# Mutating a nanobody against a Bacillales phosphoesterase

The target was a phosphoesterase from Bacillales, possibly a single domain of it: MKQLMNSVKKKAGEKERTAVLRLEMDYELATLFEAMGDNNENVKKRTKQKLEKIREELVRLKAL

The starting nanobody, numbered sequentially along its chain: QVQLVESGGGLVQAEGSLRLSCLVSGDFSPIYVMGWYRQAPGKQREFVARIQIYGTIKYADSVRGRFTISKDNSKKTLYLQMGSLQPEDTAVYYCRLVKFDDYWGQGTQVTVSS

Here is the predicted structure of the unmutated complex.
């Protein structure tokens, strides 16, 4: 029983984390797309760095 | 490597409709943002529409309500359904795709006659 409850809590936490990461990715993608249109190199660089971190975590969670 | 090939442009009368297609060849997975830009003669290139990996869609104000962006992942194709076309929509339309690199198609001409 205790082992099953811990597994359920872990899966629920990963599901919630995945949802948050997908929303963050959508936000940063919008920022990147606009920065590429405006040719704003500083925003492009910062946004790509954020996106790489988000991508790595989504891959670990098998959500990308 | 990704290649983008636009099609569906042409000459159409005002108030008419066209559907543009953008076929993505090469590595399709995962594509983060796909969209459309256009450039009219003597003007700067302007944003038209984009669709993002988890569903967010945005339109330029000038096309909202008239144009619809969509994608078909099984056909690896991005679409722009253009309705209620006006002479001001005359431009070369470019497909754009972002993974981490920025990819552009060669463009397709849309001419709207009065």
């Amino acid at each position: 029983m205790k082992q099953l409850m811990n597994s359920v809590k872990k899966k629920a936490g990963e599901k919630e984390r995945t949802a948050v990461l997908r929303l963050e990715m959508d936000y940063e993608l919008a920022t990147l797309f606009e920065a590429m249109g405006d040719n704003n190199e500083n925003v492009k660089k910062r946004t790509k760095q954020k996106l790489e971190k988000i991508r790595e975590e989504l891959v670990r969670l098998k959500a990308l | 490597q990704v290649q983008l090939v636009e099609s569906g442009g042409g000459l159409v009368q005002a108030e008419g409709s066209l559907r543009l297609s953008c076929l993505v060849s090469g590595d399709f997975s995962p594509i983060y943002v796909m969209g459309w830009y256009r450039q009219a003669p003597g003007k700067q290139r302007e944003f038209v529409a984009r669709i993002q990996i988890y569903g967010t869609i945005k339109y330029a104000d000038s096309v909202r309500g008239r144009f619809t962006i969509s994608k078909d992942n099984s056909k690896k194709t991005l679409y722009l359904q253009m309705g209620s076309l006006q002479p001001e929509d005359t431009a070369v339309y470019y497909c754009r795709l972002v993974k981490f690199d920025d990819y552009w198609g060669q463009g397709t001409q849309v001419t709207v006659s009065s």

All structures, and every judgment that a mutation strengthened, weakened or preserved binding, were computed rather than measured.

## Variant 1: Lys99Ser

Lys99, in the binder's CDR3 loop, had no consistent partner on the target. In silico, the Lys99Ser variant's affinity improved over the starting design, and it became the current lead.

Ser99 only grazed target Leu32 and Met36, but contacts changed elsewhere. Binder Ile31 settled against target Met25, Leu29 and Arg55, while binder Tyr32 withdrew from Met25 and Leu29, and binder Arg50 left target Ala30. Removing a long, charged side chain may have let the loops seat differently.

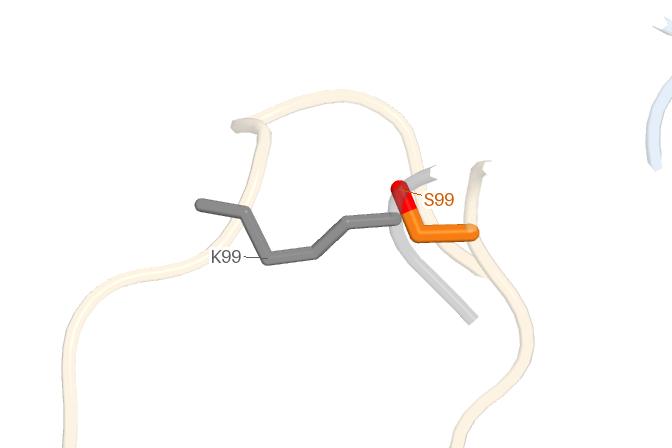
Lys99Ser, with the old side chain gray and the new one orange; target residues, blue in close-ups, are too distant to appear here. The close-ups each come from a single predicted structure, whose polar contacts are dashed; the text follows the consensus of the predictions, so the two can differ.

## Variant 2: Arg50Glu + Arg96Asp

Both binder arginines lay against target Phe33. Arg50, in CDR2, also formed a salt bridge with target Glu34, and Arg96, in CDR3, hydrogen-bonded to the Phe33 backbone. Swapped into the current lead, the two acidic residues were predicted to impair binding severely.

No reliable complex emerged. Repulsion from Glu34 was a plausible cause, although the mutations' separate effects could not be told apart.

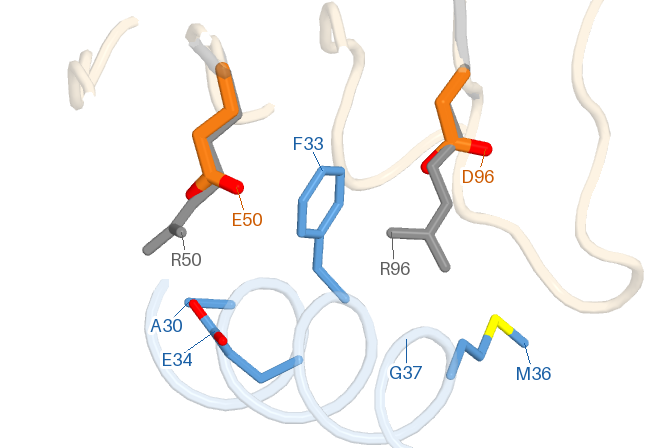
Arg50Glu + Arg96Asp laid onto the earlier pose, near target Phe33, Glu34 and Met36.

## Variant 3: Arg50Thr

Binder Arg50, the partner of target Phe33 and Glu34, was replaced with a short, neutral residue. Once Arg50Thr was introduced, the nanobody became a weaker binder in the model.

Thr50 still touched Phe33, but the salt bridge was gone. Binder Phe47 also lost its contact with Phe33, binder Arg96 its hydrogen bond to that residue's backbone, and binder Gln52 its bond to the side chain of target Asp26. Arginine's reach and charge probably steadied the surrounding interface.

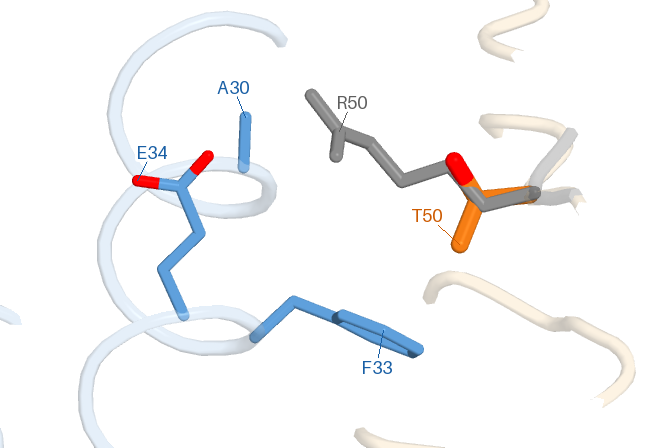
Arg50Thr beside target Ala30, Phe33 and Glu34.

## Variant 4: Tyr32Trp

In the current lead, Tyr32 of CDR1 only brushed target Leu29. The computed affinity of the Tyr32Trp variant was higher, and the mutation was carried forward with Lys99Ser.

Trp32 made the same marginal contact. An indole ring offers more nonpolar surface than a phenol, but the contacts did not explain the gain.

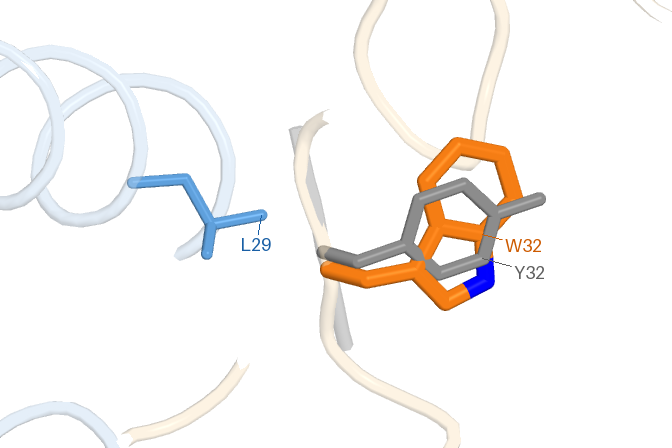
Tyr32Trp beside target Leu29.

## Variant 5: Tyr54Pro

Tyr54, in CDR2, rested against target Arg22 and Met25. Placed in the current lead, Tyr54Pro sharply reduced predicted binding.

Pro54 touched target Asp26 instead. Proline is much smaller than tyrosine and restricts the backbone, so in this setting it may have given up useful packing without an adequate replacement.

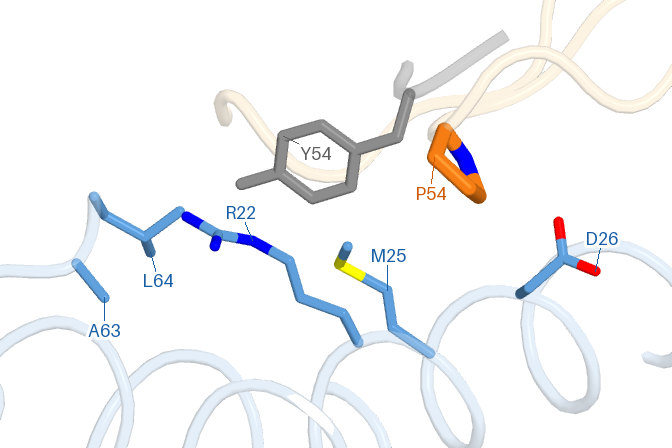
Tyr54Pro with target Arg22, Met25, Asp26, Ala63 and Leu64.

## Variant 6: Lys58Leu

Lys58, in CDR2, formed a salt bridge with target Glu34. With Lys58Leu in place, the nanobody was predicted to bind neither more tightly nor more weakly, and lysine was retained.

Leu58 had no lasting contact with the target. The lost bridge apparently contributed little, perhaps because binder Arg50 already paired with Glu34.

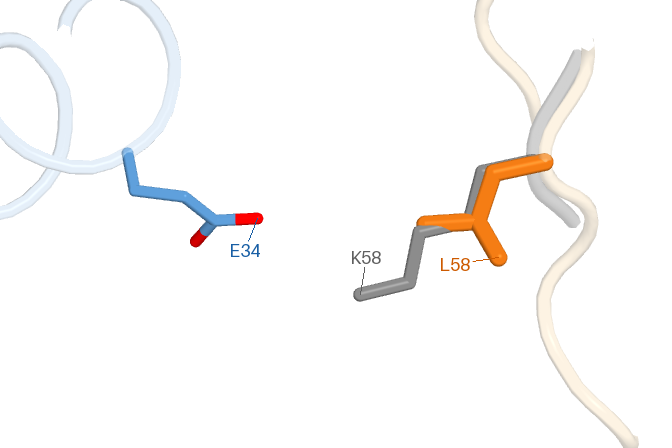
Lys58Leu beside target Glu34.

## Variant 7: Arg96Gly

This mutation removed the side chain of binder Arg96, which leaned on target Phe33 and hydrogen-bonded to its backbone. In silico, the variant's affinity was on par with that of the current lead, which stayed unchanged.

Gly96 scarcely reached Phe33. Binder Trp32 took over target Leu29 and Arg55 from binder Ile31, which also left target Met25, and the binder's framework residue Tyr37 met target Gly37. These adjustments may have offset the missing arginine.

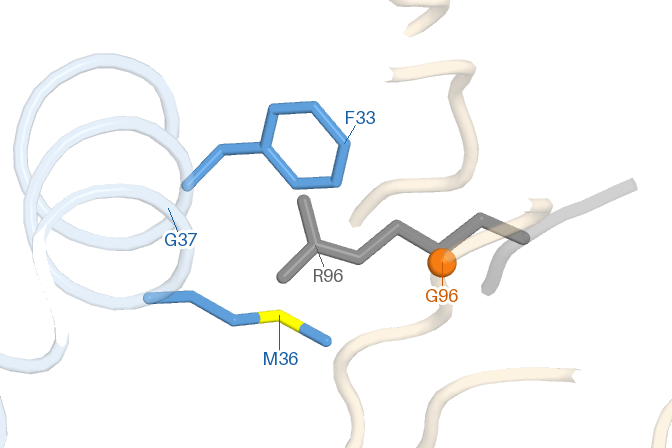
Arg96Gly beside target Phe33, Met36 and Gly37.

## Variant 8: Pro30Leu + Arg96Trp

Pro30, in CDR1, touched the target's terminal Leu64, while binder Arg96 engaged target Phe33. Swapped into the current lead, Pro30Leu + Arg96Trp greatly impaired modelled binding.

The variant could not be placed on the target with confidence. Since position 96 had tolerated glycine, losing arginine was an unlikely explanation by itself. Tryptophan may have crowded the interface, or leucine may have altered CDR1.

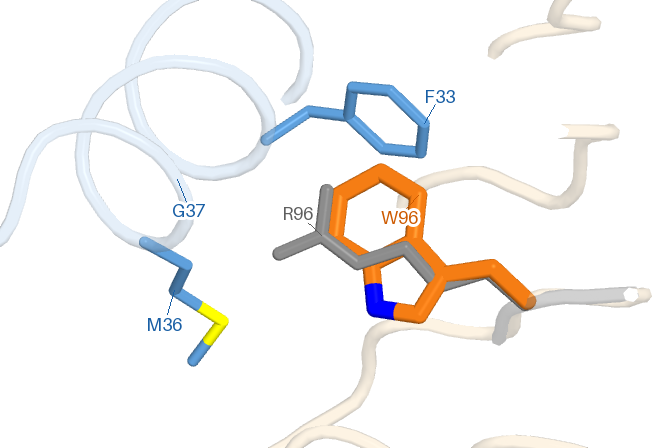
Arg96Trp laid onto the earlier pose, beside target Phe33, Met36 and Gly37.

## Variant 9: Gln52Asp + Tyr54Pro

In CDR2, Gln52 hydrogen-bonded to both the backbone and the side chain of target Asp26, and Tyr54 lay against target Arg22 and Met25. Once both mutations were introduced, the nanobody became a far weaker predicted binder.

Its position on the target was uncertain. Tyr54Pro had already been costly alone, and an aspartate facing Asp26 probably added charge repulsion.

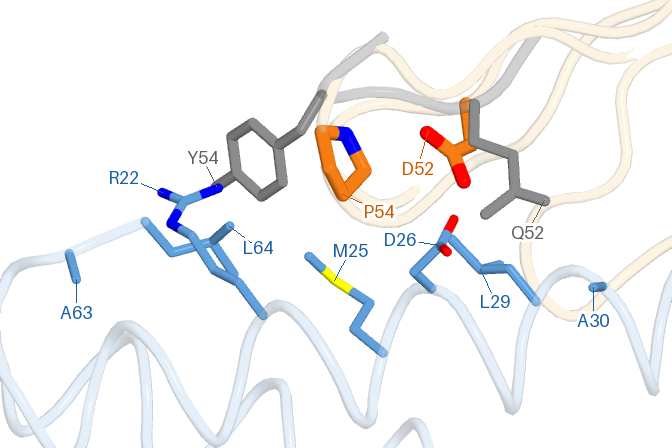
Gln52Asp + Tyr54Pro near target Arg22, Met25, Asp26 and Leu29.

## Variant 10: Ile31Leu

Ile31, in CDR1, sat among target Met25, Leu29, Arg55 and Leu64. The computed affinity of the Ile31Leu variant roughly matched that of the current lead, and the mutation was not kept.

Leu31 exchanged Leu29 for target Leu51 while holding its other partners, and binder Ile53 reached Met25. This largely nonpolar patch seemed to accept either isomer.

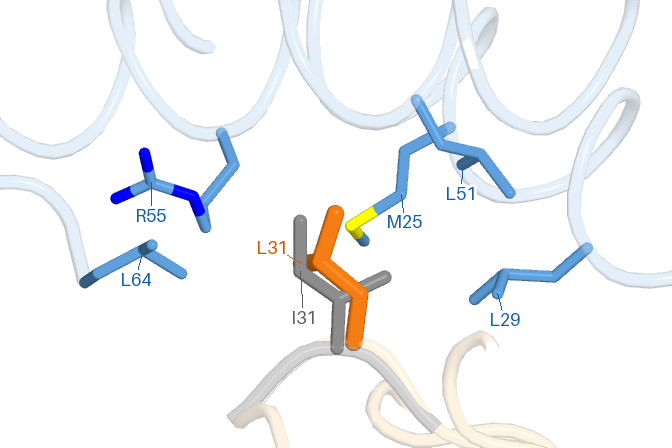
Ile31Leu among target Met25, Leu29, Leu51, Arg55 and Leu64.

## Variant 11: Gln52Glu

Here the amide of binder Gln52, hydrogen-bonded to target Asp26, became a carboxylate of nearly the same shape. Built into the current lead, Gln52Glu was predicted to weaken binding greatly.

The new glutamate found no stable partner. Binder Ile53 gained target Met25, and binder Phe100 lost the target's own Glu52. Chemistry was a likelier cause than size: a charged glutamate cannot donate hydrogen bonds and would repel Asp26.

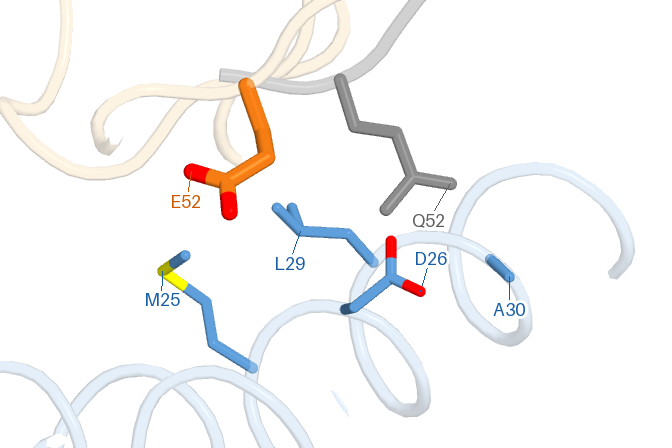
Gln52Glu beside target Met25, Asp26, Leu29 and Ala30.

## Variant 12: Pro30Ser + Tyr54Pro

Binder Pro30 touched target Leu64, and binder Tyr54 touched target Arg22 and Met25. With both mutations introduced, the nanobody became a much tighter binder in the model. This variant, which also carried Lys99Ser + Tyr32Trp, became the current lead.

The nanobody moved on the target. Ser30 hydrogen-bonded to target Glu52 and lay against target Arg55, while Pro54 met target Arg22 and Leu58. The backbone of binder Ser29 bonded to Arg55, and binder Trp32 gained target Leu32 and Lys48. Binder Ile31 released target Met25, Leu29 and Arg55.

Tyr54Pro alone had been very unfavorable, and Pro30Ser was never tested alone, so the gain belonged to the pair. Removing a proline from CDR1 may have allowed a new fit in which a proline suited CDR2.

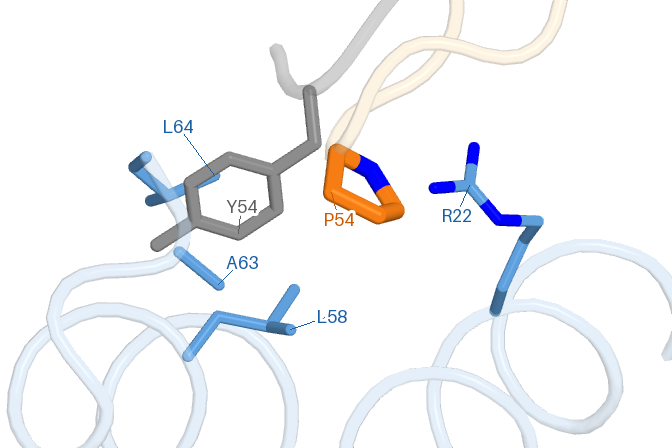
Tyr54Pro with the old binder laid onto the new pose, beside target Arg22, Leu58, Ala63 and Leu64.

## Variant 13: Ile53Val + Asp102Glu

Ile53 of CDR2 now nestled among target Met25, Arg55, Leu58 and Leu64, whereas Asp102 of CDR3 only skimmed target Met36. In silico, the double variant's affinity declined relative to the current lead.

Val53 kept Met25 and Leu64 but lost Arg55 and Leu58. Glu102 pressed against Met36 and formed a salt bridge with target Lys48. The lost packing may have outweighed the new bridge, although this variant could not separate the effects.

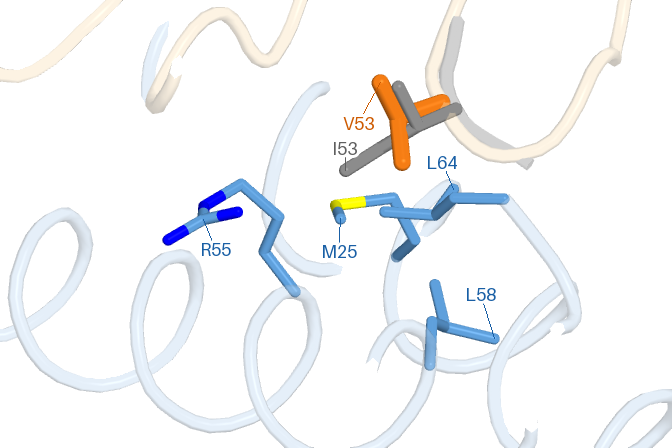
Ile53Val among target Met25, Arg55, Leu58 and Leu64.

## Variant 14: Gln52Asp

In the shifted pose, binder Gln52 still hydrogen-bonded to target Asp26 and also touched target Leu29. Swapped into the current lead, Gln52Asp severely impaired predicted binding.

No dependable binding geometry was found. As with glutamate, the likely fault was replacing a hydrogen-bond donor with a negative charge next to Asp26.

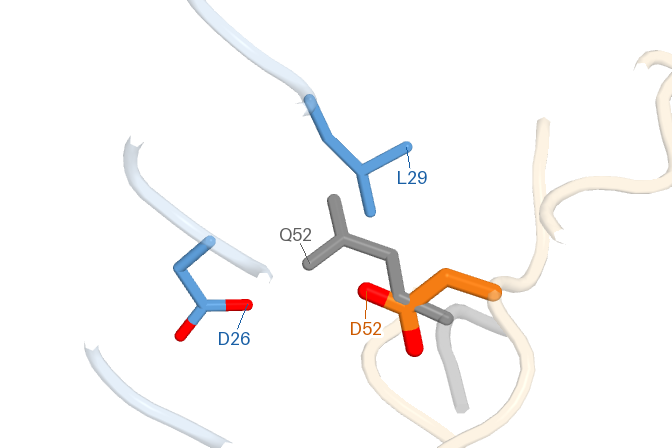
Gln52Asp beside target Asp26 and Leu29.

## Variant 15: Ile53Val + Phe100Trp

Binder Ile53 contacted target Met25, Arg55, Leu58 and Leu64. Phe100, in CDR3, lay along target Lys48 and Glu52, its backbone hydrogen-bonded to Lys48. Once Ile53Val + Phe100Trp was introduced, the nanobody was expected to bind more weakly.

Trp100 preserved those interactions and added target Gln49, while Val53 again lost Arg55 and Leu58. The contacts suggested valine as the cause without establishing it.

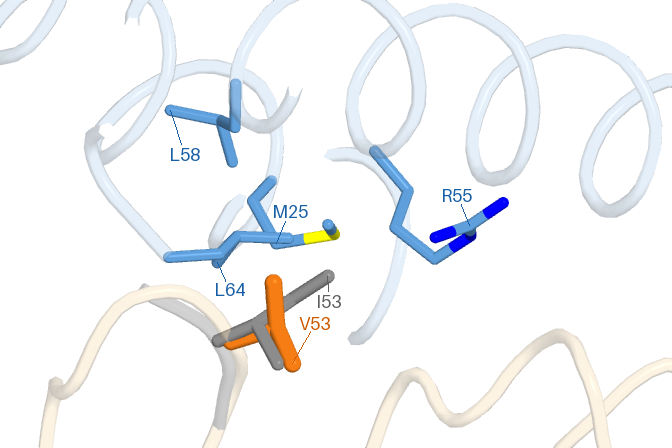
The Ile53Val site of the pair, with target Met25, Arg55, Leu58 and Leu64.

## Variant 16: Ser30Gln

Binder Ser30 hydrogen-bonded to target Glu52 and touched target Arg55. The modelled affinity of the Ser30Gln variant was level with that of the current lead, so serine stayed.

Gln30 kept Arg55 but lost the hydrogen bond. That bond therefore seemed dispensable, consistent with the idea that the absence of proline mattered more than serine's hydroxyl group.

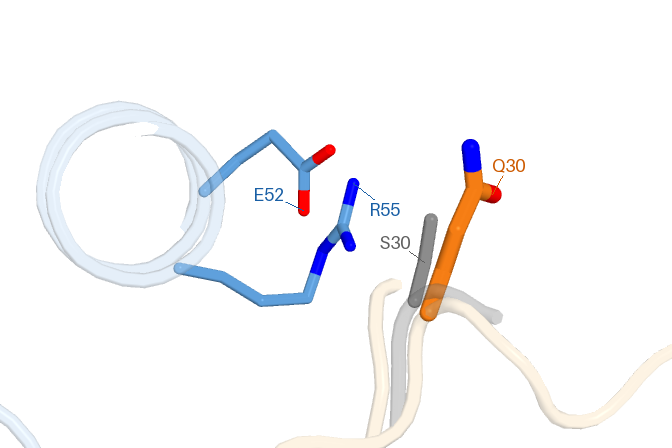
Ser30Gln beside target Glu52 and Arg55.

## Variant 17: Pro54Ala

Binder Pro54 rested against target Arg22 and Leu58. Placed in the current lead, Pro54Ala reduced computed binding.

Ala54 made only glancing contact with target Met25 and Asp26. Target Arg55 also lost its hydrogen bond to the binder's Ser29 backbone and its packing with binder Trp32. In this pose, the rigid proline ring probably helped maintain a fit on which CDR1 also depended.

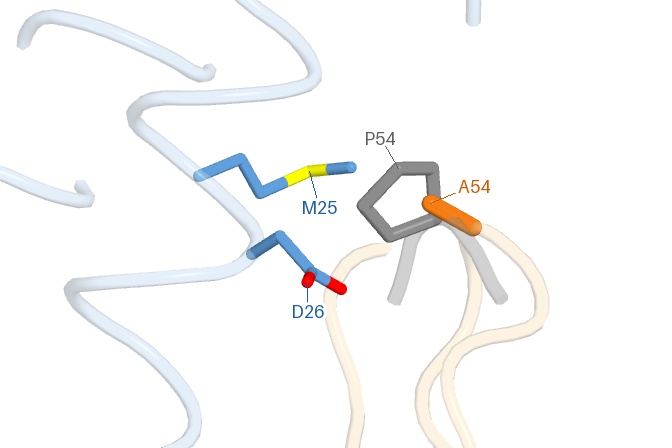
Pro54Ala with the old binder laid onto the new pose, beside target Met25 and Asp26.

## Variant 18: Phe100Trp

Binder Phe100, which lay along target Lys48 and Glu52, was now mutated alone. With Phe100Trp introduced, the nanobody was predicted to be neither a tighter nor a weaker binder, and phenylalanine was kept.

Trp100 retained that packing and the backbone bond to Lys48, and reached target Gln49. Meanwhile, binder Arg50 slipped off target Phe33. Either aromatic ring appeared adequate at this position.

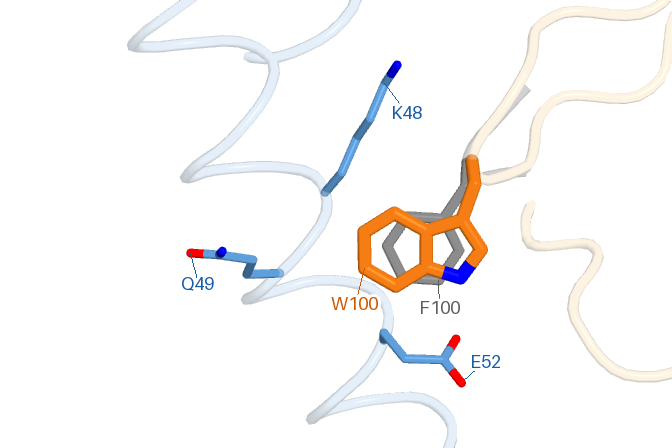
Phe100Trp beside target Lys48, Gln49 and Glu52.

## Variant 19: Ile53Val

This mutation alone shortened binder Ile53, set among target Met25, Arg55, Leu58 and Leu64, by one carbon. In silico, the variant's affinity fell below that of the current lead.

Val53 held only Met25 and Leu64, suggesting that isoleucine's extra length was needed to fill the site. The same loss plausibly accounted for the declines in variants 13 and 15.

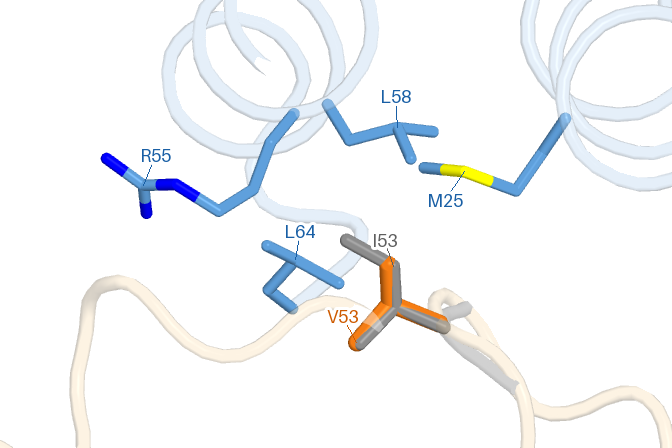
Ile53Val alone, with target Met25, Arg55, Leu58 and Leu64.

## What the target wants from a binder

The best design was variant 12, carrying Pro30Ser + Tyr32Trp + Tyr54Pro + Lys99Ser. Its predicted binding was far stronger than that of the starting nanobody, and its interface was modelled with confidence.

Its sequence: QVQLVESGGGLVQAEGSLRLSCLVSGDFSSIWVMGWYRQAPGKQREFVARIQIPGTIKYADSVRGRFTISKDNSKKTLYLQMGSLQPEDTAVYYCRLVSFDDYWGQGTQVTVSS

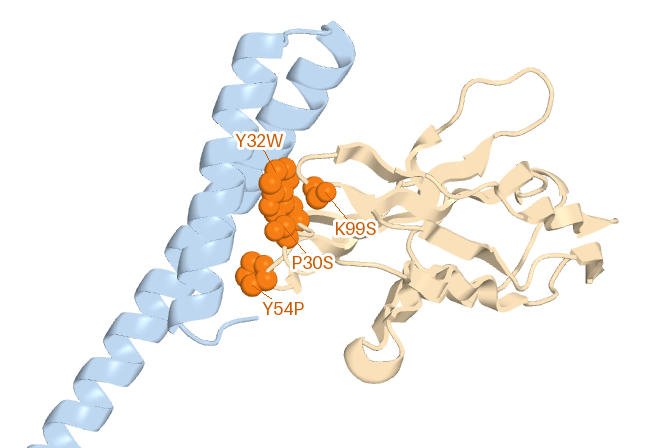
The final complex, with the target pale blue, the binder pale orange and the side chains that differ from the start as orange spheres.

The predictions favored nonpolar coverage of the target's helices. Binder Trp32 spanned target Met25, Leu32, Lys48, Leu51, Glu52 and Arg55, and hydrogen-bonded to Glu52. Binder position 53 needed isoleucine's reach toward target Arg55 and Leu58, while position 100 accepted phenylalanine or tryptophan. Binder Val33 and Val98, neither of which was mutated, covered target Leu29 and Phe33 respectively.

Among polar residues, the clearest preference was for binder Gln52 as a neutral donor to target Asp26. Arginine was favored over threonine at binder position 50, although this was tested only before the pose shifted. The same caution applied to the tolerance at positions 58 and 96, especially as Lys58 ended up paired with Asp26. At binder position 99, a small serine was preferred to lysine.

The predictions argued against an acid at binder position 52, acids at 50 and 96 together, Pro30Leu + Arg96Trp, and trimming Ile53 or Pro54. They favored proline at 54 only once Pro30 had been replaced, with serine or glutamine serving about equally there, so those two loop positions were best chosen together.